Q: The target is a DUF2283 domain-containing protein from Gammaproteobacteria.

Target sequence: MTLTAELLGETSPYIYNLVYDVDVRLLFIECLDDPSDEEPSLRIVFPEVISYAESNQPDALDDELMDDLVSMDWSNENQVTILTCKKEIVLELTGKPFTEQIS

Starting minibinder: SEVERKLAEEAGLVLVGQLKRFGLSKEQRRRIYRELARDLKENPDHVEVLRKFMEIVLELVPEEDREYVAFMWELAIKAYRRQVARAQ

Folding the sequences together gives this model.
């Protein structure tokens, strides 16, 4: 089972908010269940982040579009790669990612 | 292989889930996923199957969204290829 399937399940992958908090050492992604919703239904948390790197997707699309989550994968034992339509994010972390329901 | 097929099924689930934003009904999305999953069981060239369903989906989404949908679909295929390579 991929990390994407484990953390997102059957929830729609519309990104409401993606925040890297350097002081708390975590990254979280809040996802909408429906693109018309005003509040996210799910929060994916990557705790104990040691390092964060991001790069923009080549051939970038209109920056005004809402971002979508494409995949989340362990690329190494302590490294997660998160792919969105706008960005590729690479995390080094020692914590275990998890999902919270926030409806 | 079984691992590769399951990885492709998971990519398909994410991709089909994203179609809600482009006006596809729940019934349309379930039908697309069922057919995609069936084809993955019968065709070991999973990238070919994913691209076949991209073409099907592109005809169902509004014309203004097709470039974005194709871009998103190809990113998911890229992720799939990385996942398969790591599973080797």
């Amino acid at each position: 089972m991929t990390l994407t399937a484990e953390l997102l399940g059957e929830t729609s992958p519309y990104i409401y908010n993606l925040v890297y908090d350097v002081d708390v050492r975590l990254l979280f992604i809040e996802c909408l269940d429906d693109p018309s919703d005003e509040e996210p239904s799910l929060r994916i948390v990557f705790p104990e982040v040691i390092s964060y790197a991001e790069s923009n997707q080549p051939d970038a699309l209109d920056d005004e579009l809402m971002d979508d989550l494409v995949s989340m994968d362990w690329s190494n034992e302590n490294q997660v790669t998160i792919l969105t339509c706008k960005k590729e994010i690479v995390l080094e972390l020692t914590g275990k990612p998890f999902t919270e329901q926030i409806s | 292989s079984e691992v590769e097929r399951k990885l492709a099924e998971e990519a398909g689930l994410v991709l089909v889930g994203q179609l809600k934003r482009f006006g596809l009904s729940k019934e349309q999305r379930r039908r697309i996923y069922r057919e995609l999953a069936r084809d993955l069981k019968e065709n070991p060239d999973h990238v070919e199957v994913l691209r076949k369903f991209m073409e099907i989906v592109l005809e169902l989404v509004p014309e203004e969204d097709r470039e974005y949908v194709a871009f998103m679909w190809e990113l998911a295929i890229k992720a799939y290829r990385r996942q398969v390579a790591r599973a080797q």

A: None of these binders has been made or tested; all structures and binding effects are computed predictions.

Q: Would the Y68W+R86L mutant bind less well than the starting design, our first baseline?

A: Yes, it is predicted to bind less well. In the binder's fourth helix, Y68 rests against target L61, L65 and C85 and hydrogen-bonds to target D68, while R86 bonds to the backbone of target W74. The mutant cannot be placed reliably, so its contacts are unknown, and neither mutation can be blamed alone.

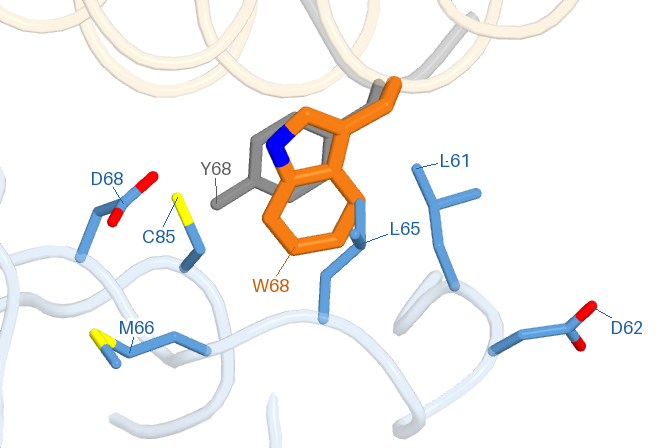
Y68W is shown with the old side chain in gray, the new one in orange, and target residues including L61, L65, D68 and C85 in blue. Throughout, dashed lines are the polar contacts of just the one model drawn; the text follows the consensus of the predictions, so the two can differ.

Q: Evaluate E10Y+K20H: better binder, worse binder, or equivalent?

A: A far worse binder, by prediction. Both positions lie in the binder's first helix. E10 hydrogen-bonds to target T2 and touches target A5, while K20 bonds to the backbone of target D33, beside target D34. Giving up those charged side chains may cost their bonds, but no dependable complex emerges to confirm it.

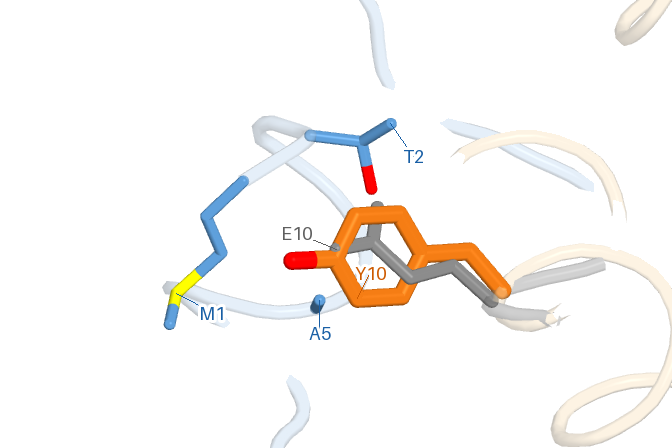
E10Y, laid onto the baseline's pose, is shown with target M1, T2 and A5.

Q: Could Y68I weaken the interaction with the target?

A: Yes, it is expected to weaken it. Isoleucine has neither the ring that meets target L61, L65 and C85 nor the hydroxyl that reaches target D68. The mutant's placement is uncertain, but this single mutation suggests that tyrosine's shape, its hydrogen bond or both matter.

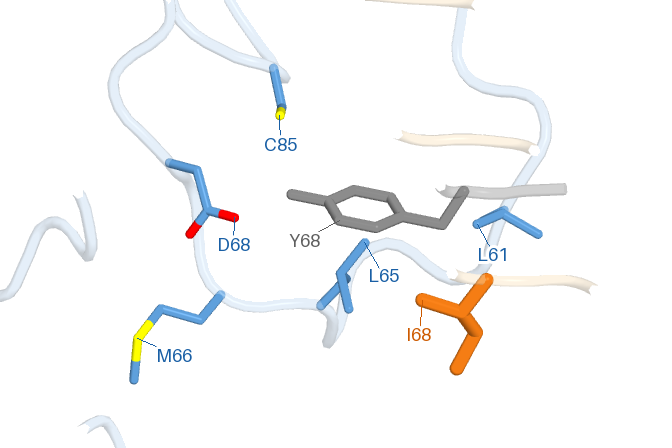
Y68I is shown among target L61, L65, M66, D68 and C85.

Q: I only have budget for mutants that improve binding. Does L75V qualify?

A: It doesn't; predicted binding goes down. Binder L75, in the fourth helix, lies against target Q57, V70 and C85. Valine is shorter and less suited to a helix, so it may fill this largely nonpolar spot poorly, though its contacts cannot be assigned.

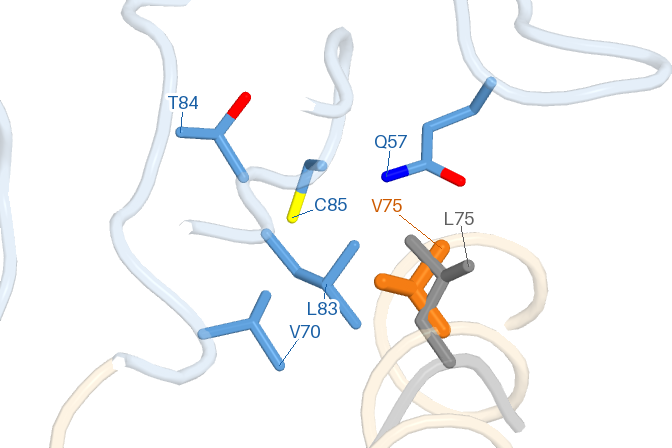
L75V is shown near target Q57, V70 and C85.

Q: Would E10N+F71L bind less well than the baseline?

A: Yes, far less well in the predictions. Asparagine removes the binder's charge beside target T2, and leucine replaces a fourth-helix ring that contacts target Q57, L61 and C85. Either loss could matter, and there is no trustworthy structure to help separate them.

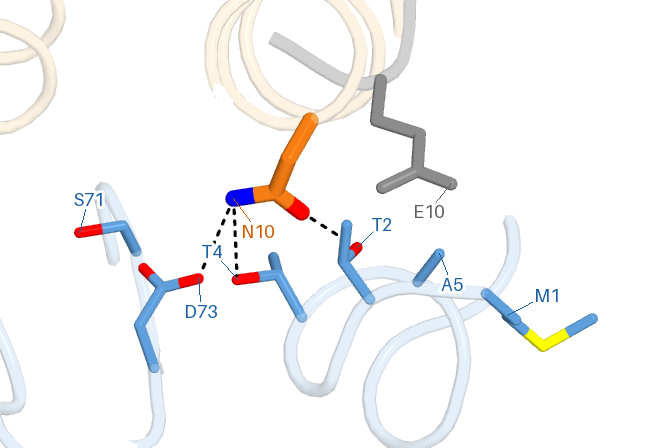
E10N is shown with target residues including M1, T2, T4 and A5.

Q: How does Q18I+Y68N compare: better, worse, or equivalent?

A: Worse, as modelled. Binder Q18, in the first helix, touches target P13 and hydrogen-bonds to the backbone of target L69, which an isoleucine side chain cannot do. Asparagine at binder position 68 gives up the ring against target L61 and L65. The result fits Y68I, but the binding geometry is unresolved and either mutation may contribute.

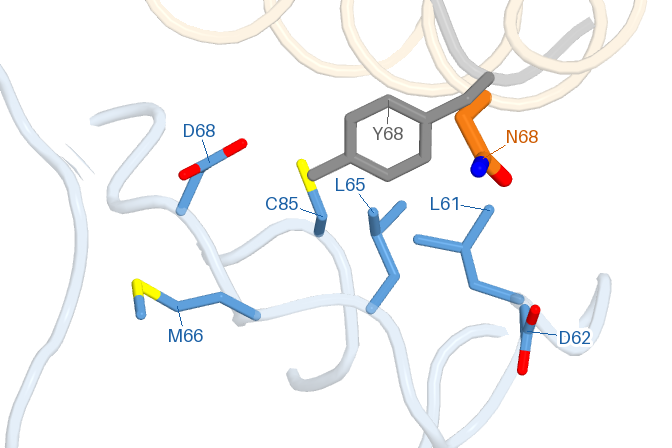
Y68N is shown beside target L61, L65, D68 and C85.

Q: Could F71Y weaken the interaction?

A: Unlikely; predicted binding stays similar. The binder's ring keeps target L61 and C85, trades target Q57 for D59 and A60, and adds a hydrogen bond to the backbone of target C85. Binder V14 also meets target P13. The new bond may only repay the cost of taking a hydroxyl out of water. The baseline keeps F71.

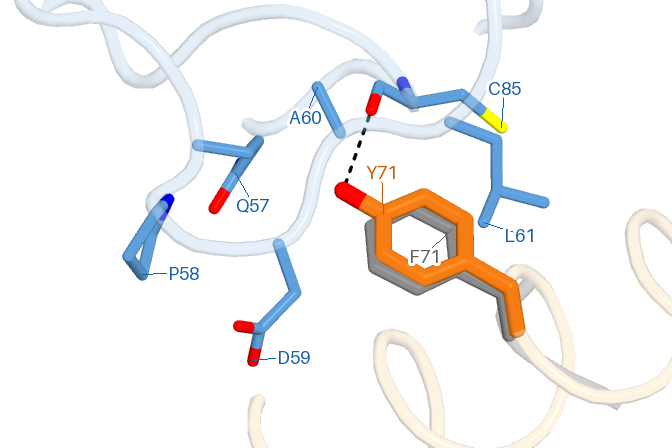
F71Y is shown with target Q57, D59, A60, L61 and C85.

Q: If I can only pay for improvements, does E10N+K20L qualify?

A: It doesn't; computed binding goes down. The binder loses its acid near target T2 and its amine near target D33 and D34. Leucine seems a poor partner for that acidic loop, but the mutant has no reliable placement and its two effects cannot be separated.

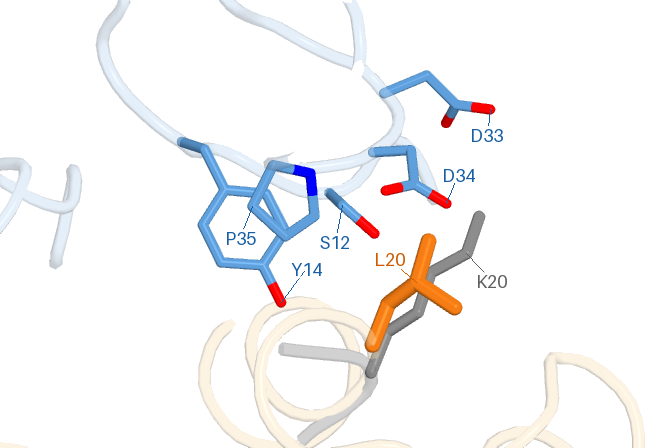
K20L is shown near target S12, Y14, D33, D34 and P35.

Q: Would G17K+M72R bind less well than the baseline?

A: No, it is predicted to bind far better. In the binder's first helix, G17 only grazes target S12, P13 and Y14, whereas K17 hydrogen-bonds to the backbones of target G9 and T11 and, through its own backbone, to target Y14. In the fourth helix, R72 keeps methionine's contact with target C85, adds target V70 and bonds to the backbone of target L69.

Binder Q18 switches its hydrogen bond from target L69 to D68, binder V14 gains target P13, and binder R21 loses target P35. Long, positive hydrogen-bond donors plausibly suit the exposed carbonyls of this acidic target, though neither mutation earns the credit alone. Both enter the baseline.

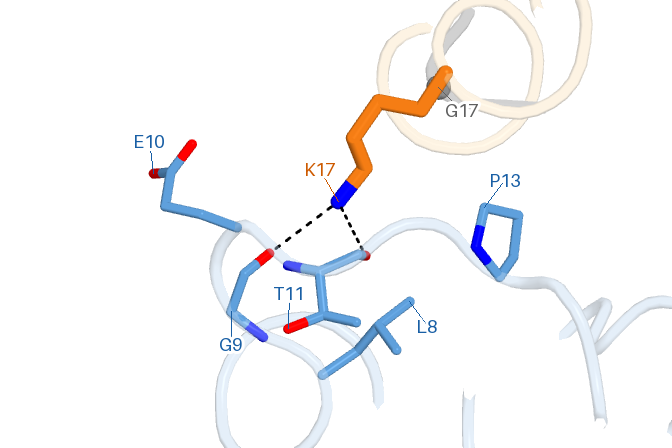
G17K is shown beside target G9, E10, T11 and P13.

Q: Evaluate Q83Y: better, worse, or equivalent?

A: Far worse, by prediction. Binder Q83, in the fourth helix, hydrogen-bonds to target D73. Tyrosine still touches that aspartate but bonds to target S71 instead, and binder F71 loses contact with target C85. The bulky ring may both sacrifice a useful bond and disturb how the helix sits.

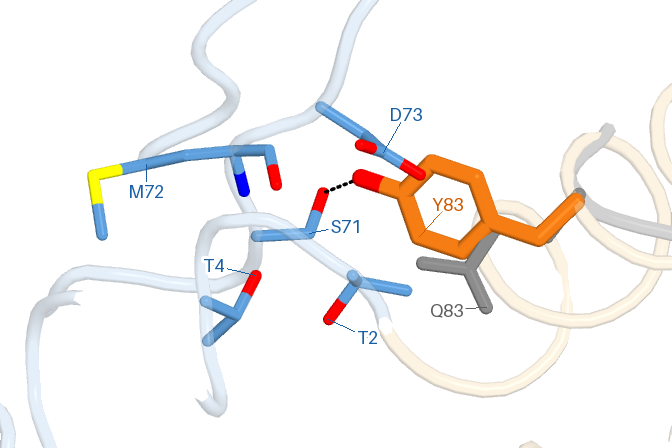
Q83Y is shown with target residues including S71, M72 and D73.

Q: Could E10D weaken the interaction?

A: Unlikely; it is expected to stay similar. The binder's shorter acid keeps the hydrogen bonds to the side chain and backbone of target T2 and loses only the contact with target A5, which therefore seems dispensable. The baseline retains E10.

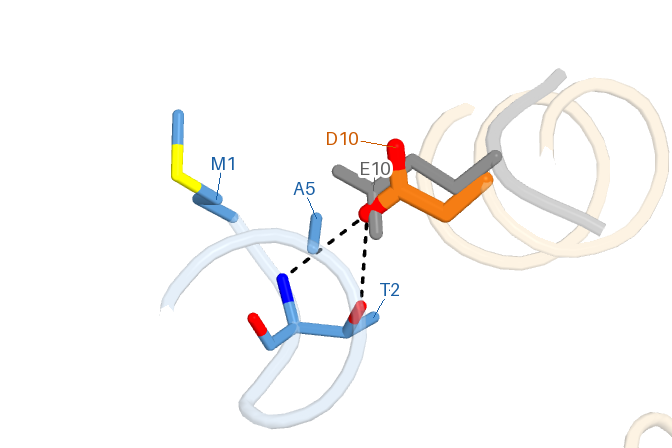
E10D is shown next to target M1, T2 and A5.

Q: My budget covers only stronger binders. Does F71K qualify?

A: It doesn't; predicted binding falls. In the current baseline, F71 spreads across target D59, A60, L61 and C85, of which lysine keeps only L61. Since tyrosine is tolerated here, a broad aromatic face is probably what this patch favors.

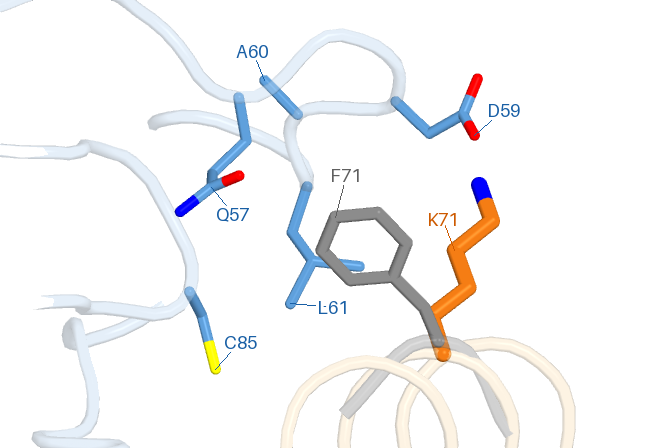
F71K is shown among target Q57, D59, A60, L61 and C85.

Q: Would K20E bind less well than the baseline?

A: Yes, less well, as computed. Binder K20 forms a salt bridge with target D34 in this baseline, and glutamate puts a negative charge there, probably turning attraction into repulsion. Binder K17 also loses its backbone bond to target Y14, while picking up contact with target E10.

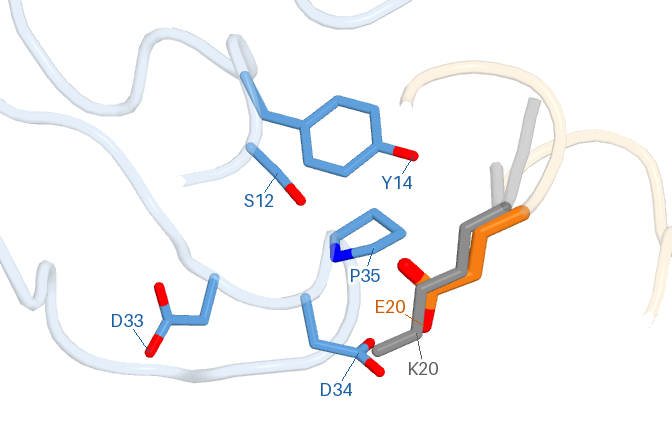
K20E is shown near target Y14, D33, D34 and P35.

Q: Is L75K a better binder, a worse one, or equivalent?

A: A far worse one in the predictions. The binder's lysine hydrogen-bonds to target Q57 and pairs with target D59, but loses leucine's contact with target V70. Binder R72 gains a salt bridge to target D68, and binder K17 touches target E10. These gains don't explain the drop. Together with L75V, it suggests that filling the nonpolar patch matters more than adding polar bonds.

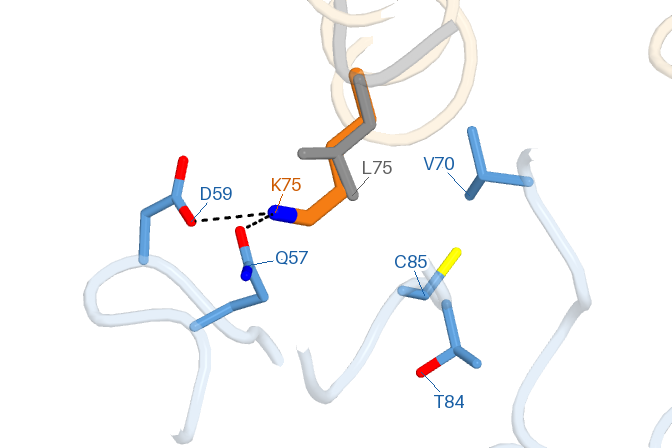
L75K is shown with target Q57, D59, V70 and C85.

Q: Could E67K weaken the interaction?

A: Unlikely; modelled binding is about the same. Binder E67, in the fourth helix, leans on target L61, while lysine hardly reaches it. Neither has a charged partner on the target, which may be why reversing the charge matters little. E67 stays.

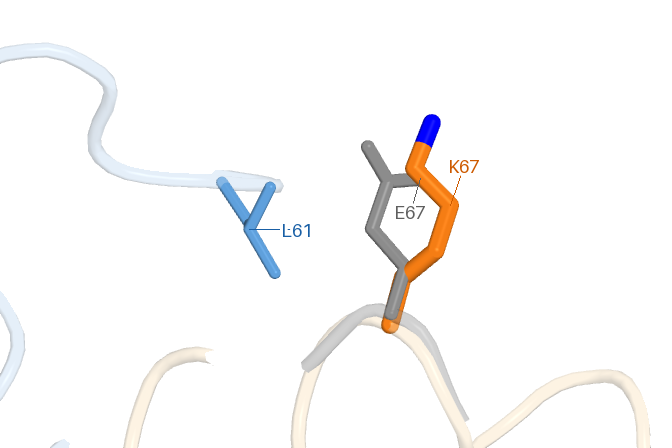
E67K is shown beside target L61.

Q: With funds only for better binders, does K20Y+R72W qualify?

A: It doesn't; predicted binding drops sharply. Tyrosine cannot reproduce binder K20's salt bridge to target D34, and tryptophan replaces the flexible arginine that reaches the backbone of target L69. Lost charge or added bulk at either site could be responsible, but the complex is too uncertain to say.

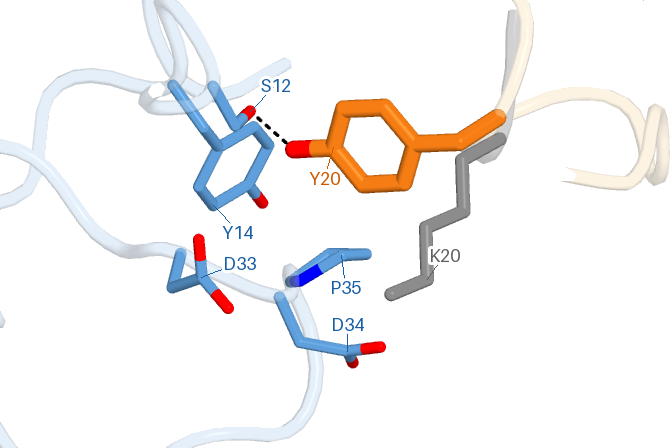
K20Y is shown with target S12, Y14, D33, D34 and P35.

Q: Would A76G bind less well than the baseline?

A: No, it is expected to bind better. At this position in the binder's fourth helix, alanine and glycine both merely brush target V70, so the contacts don't explain the gain. Glycine usually destabilizes a helix, though removing a methyl group might let this one settle more comfortably. A76G joins the baseline.

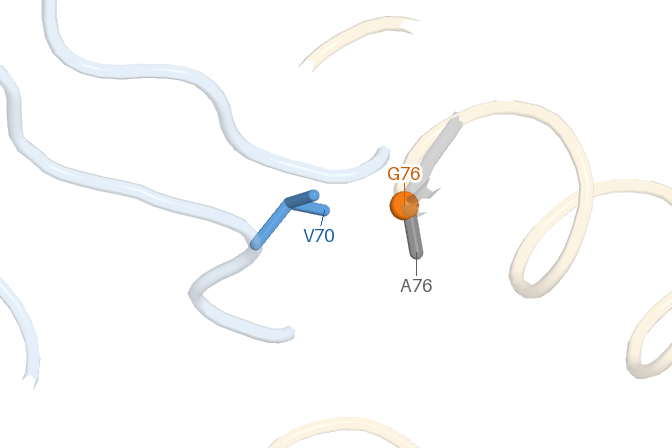
A76G is shown next to target V70.

Q: Evaluate Q18S: better, worse, or equivalent?

A: A better binder, by prediction. Serine gives up binder Q18's contacts with target P13 and D68 but keeps its backbone hydrogen bond to target Y14. Nearby, binder K20 gains a hydrogen bond to target S12, along with packing and a backbone bond to target Y14. The smaller side chain may let the first helix fit this stretch more closely. Q18S is carried forward.

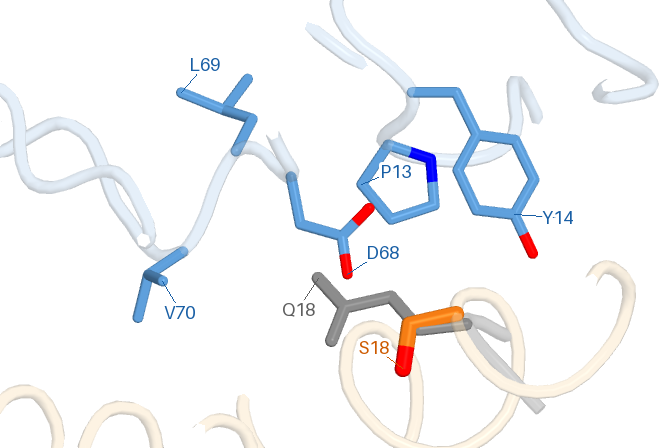
Q18S is shown among target P13, Y14, D68, L69 and V70.

Q: Which design ranks best overall?

A: The one carrying G17K+Q18S+M72R+A76G. It is predicted to bind far better than the start, with a confidently modelled interface.

Its sequence: SEVERKLAEEAGLVLVKSLKRFGLSKEQRRRIYRELARDLKENPDHVEVLRKFMEIVLELVPEEDREYVAFRWELGIKAYRRQVARAQ

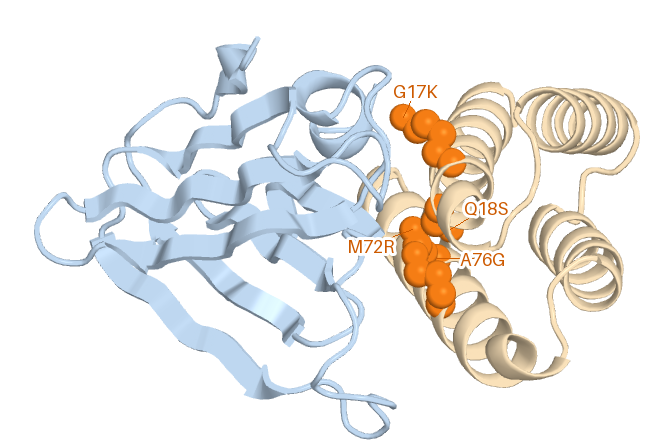
The whole final complex is shown with the target in pale blue, the binder in pale orange, and the side chains that differ from the start as orange spheres.

Q: What does this target want from a binder?

A: The predictions favor a mostly polar first helix that supplies positive charges and hydrogen-bond donors. Binder K17 reaches the backbone of target G9 and T11, binder K20 meets the target's acidic D33 and D34, and binder R21 pairs with target D68. The helix's own backbone bonds to target Y14. A small serine is preferred to glutamine at binder position 18, and either acid serves at position 10, facing target T2.

On the fourth helix, they favor nonpolar packing edged by polar bonds. That means tyrosine at binder position 68, an aromatic ring at 71 and leucine at 75, together covering target L61, L65, V70 and C85, with glycine at binder position 76. Binder R72, favored jointly with K17, engages target D68 and the backbone of L69, and binder Q83 bonds to target D73. Binder R82 and R86 reach target E88 and W74, though their individual worth, like that of binder R21, is not isolated.

The predictions argue against an acid at binder position 20, lysine at 71 or 75, isoleucine at 68, valine at 75 and tyrosine at 83. Positive charge appears useful where it meets backbone carbonyls or acids, and costly where it displaces nonpolar packing.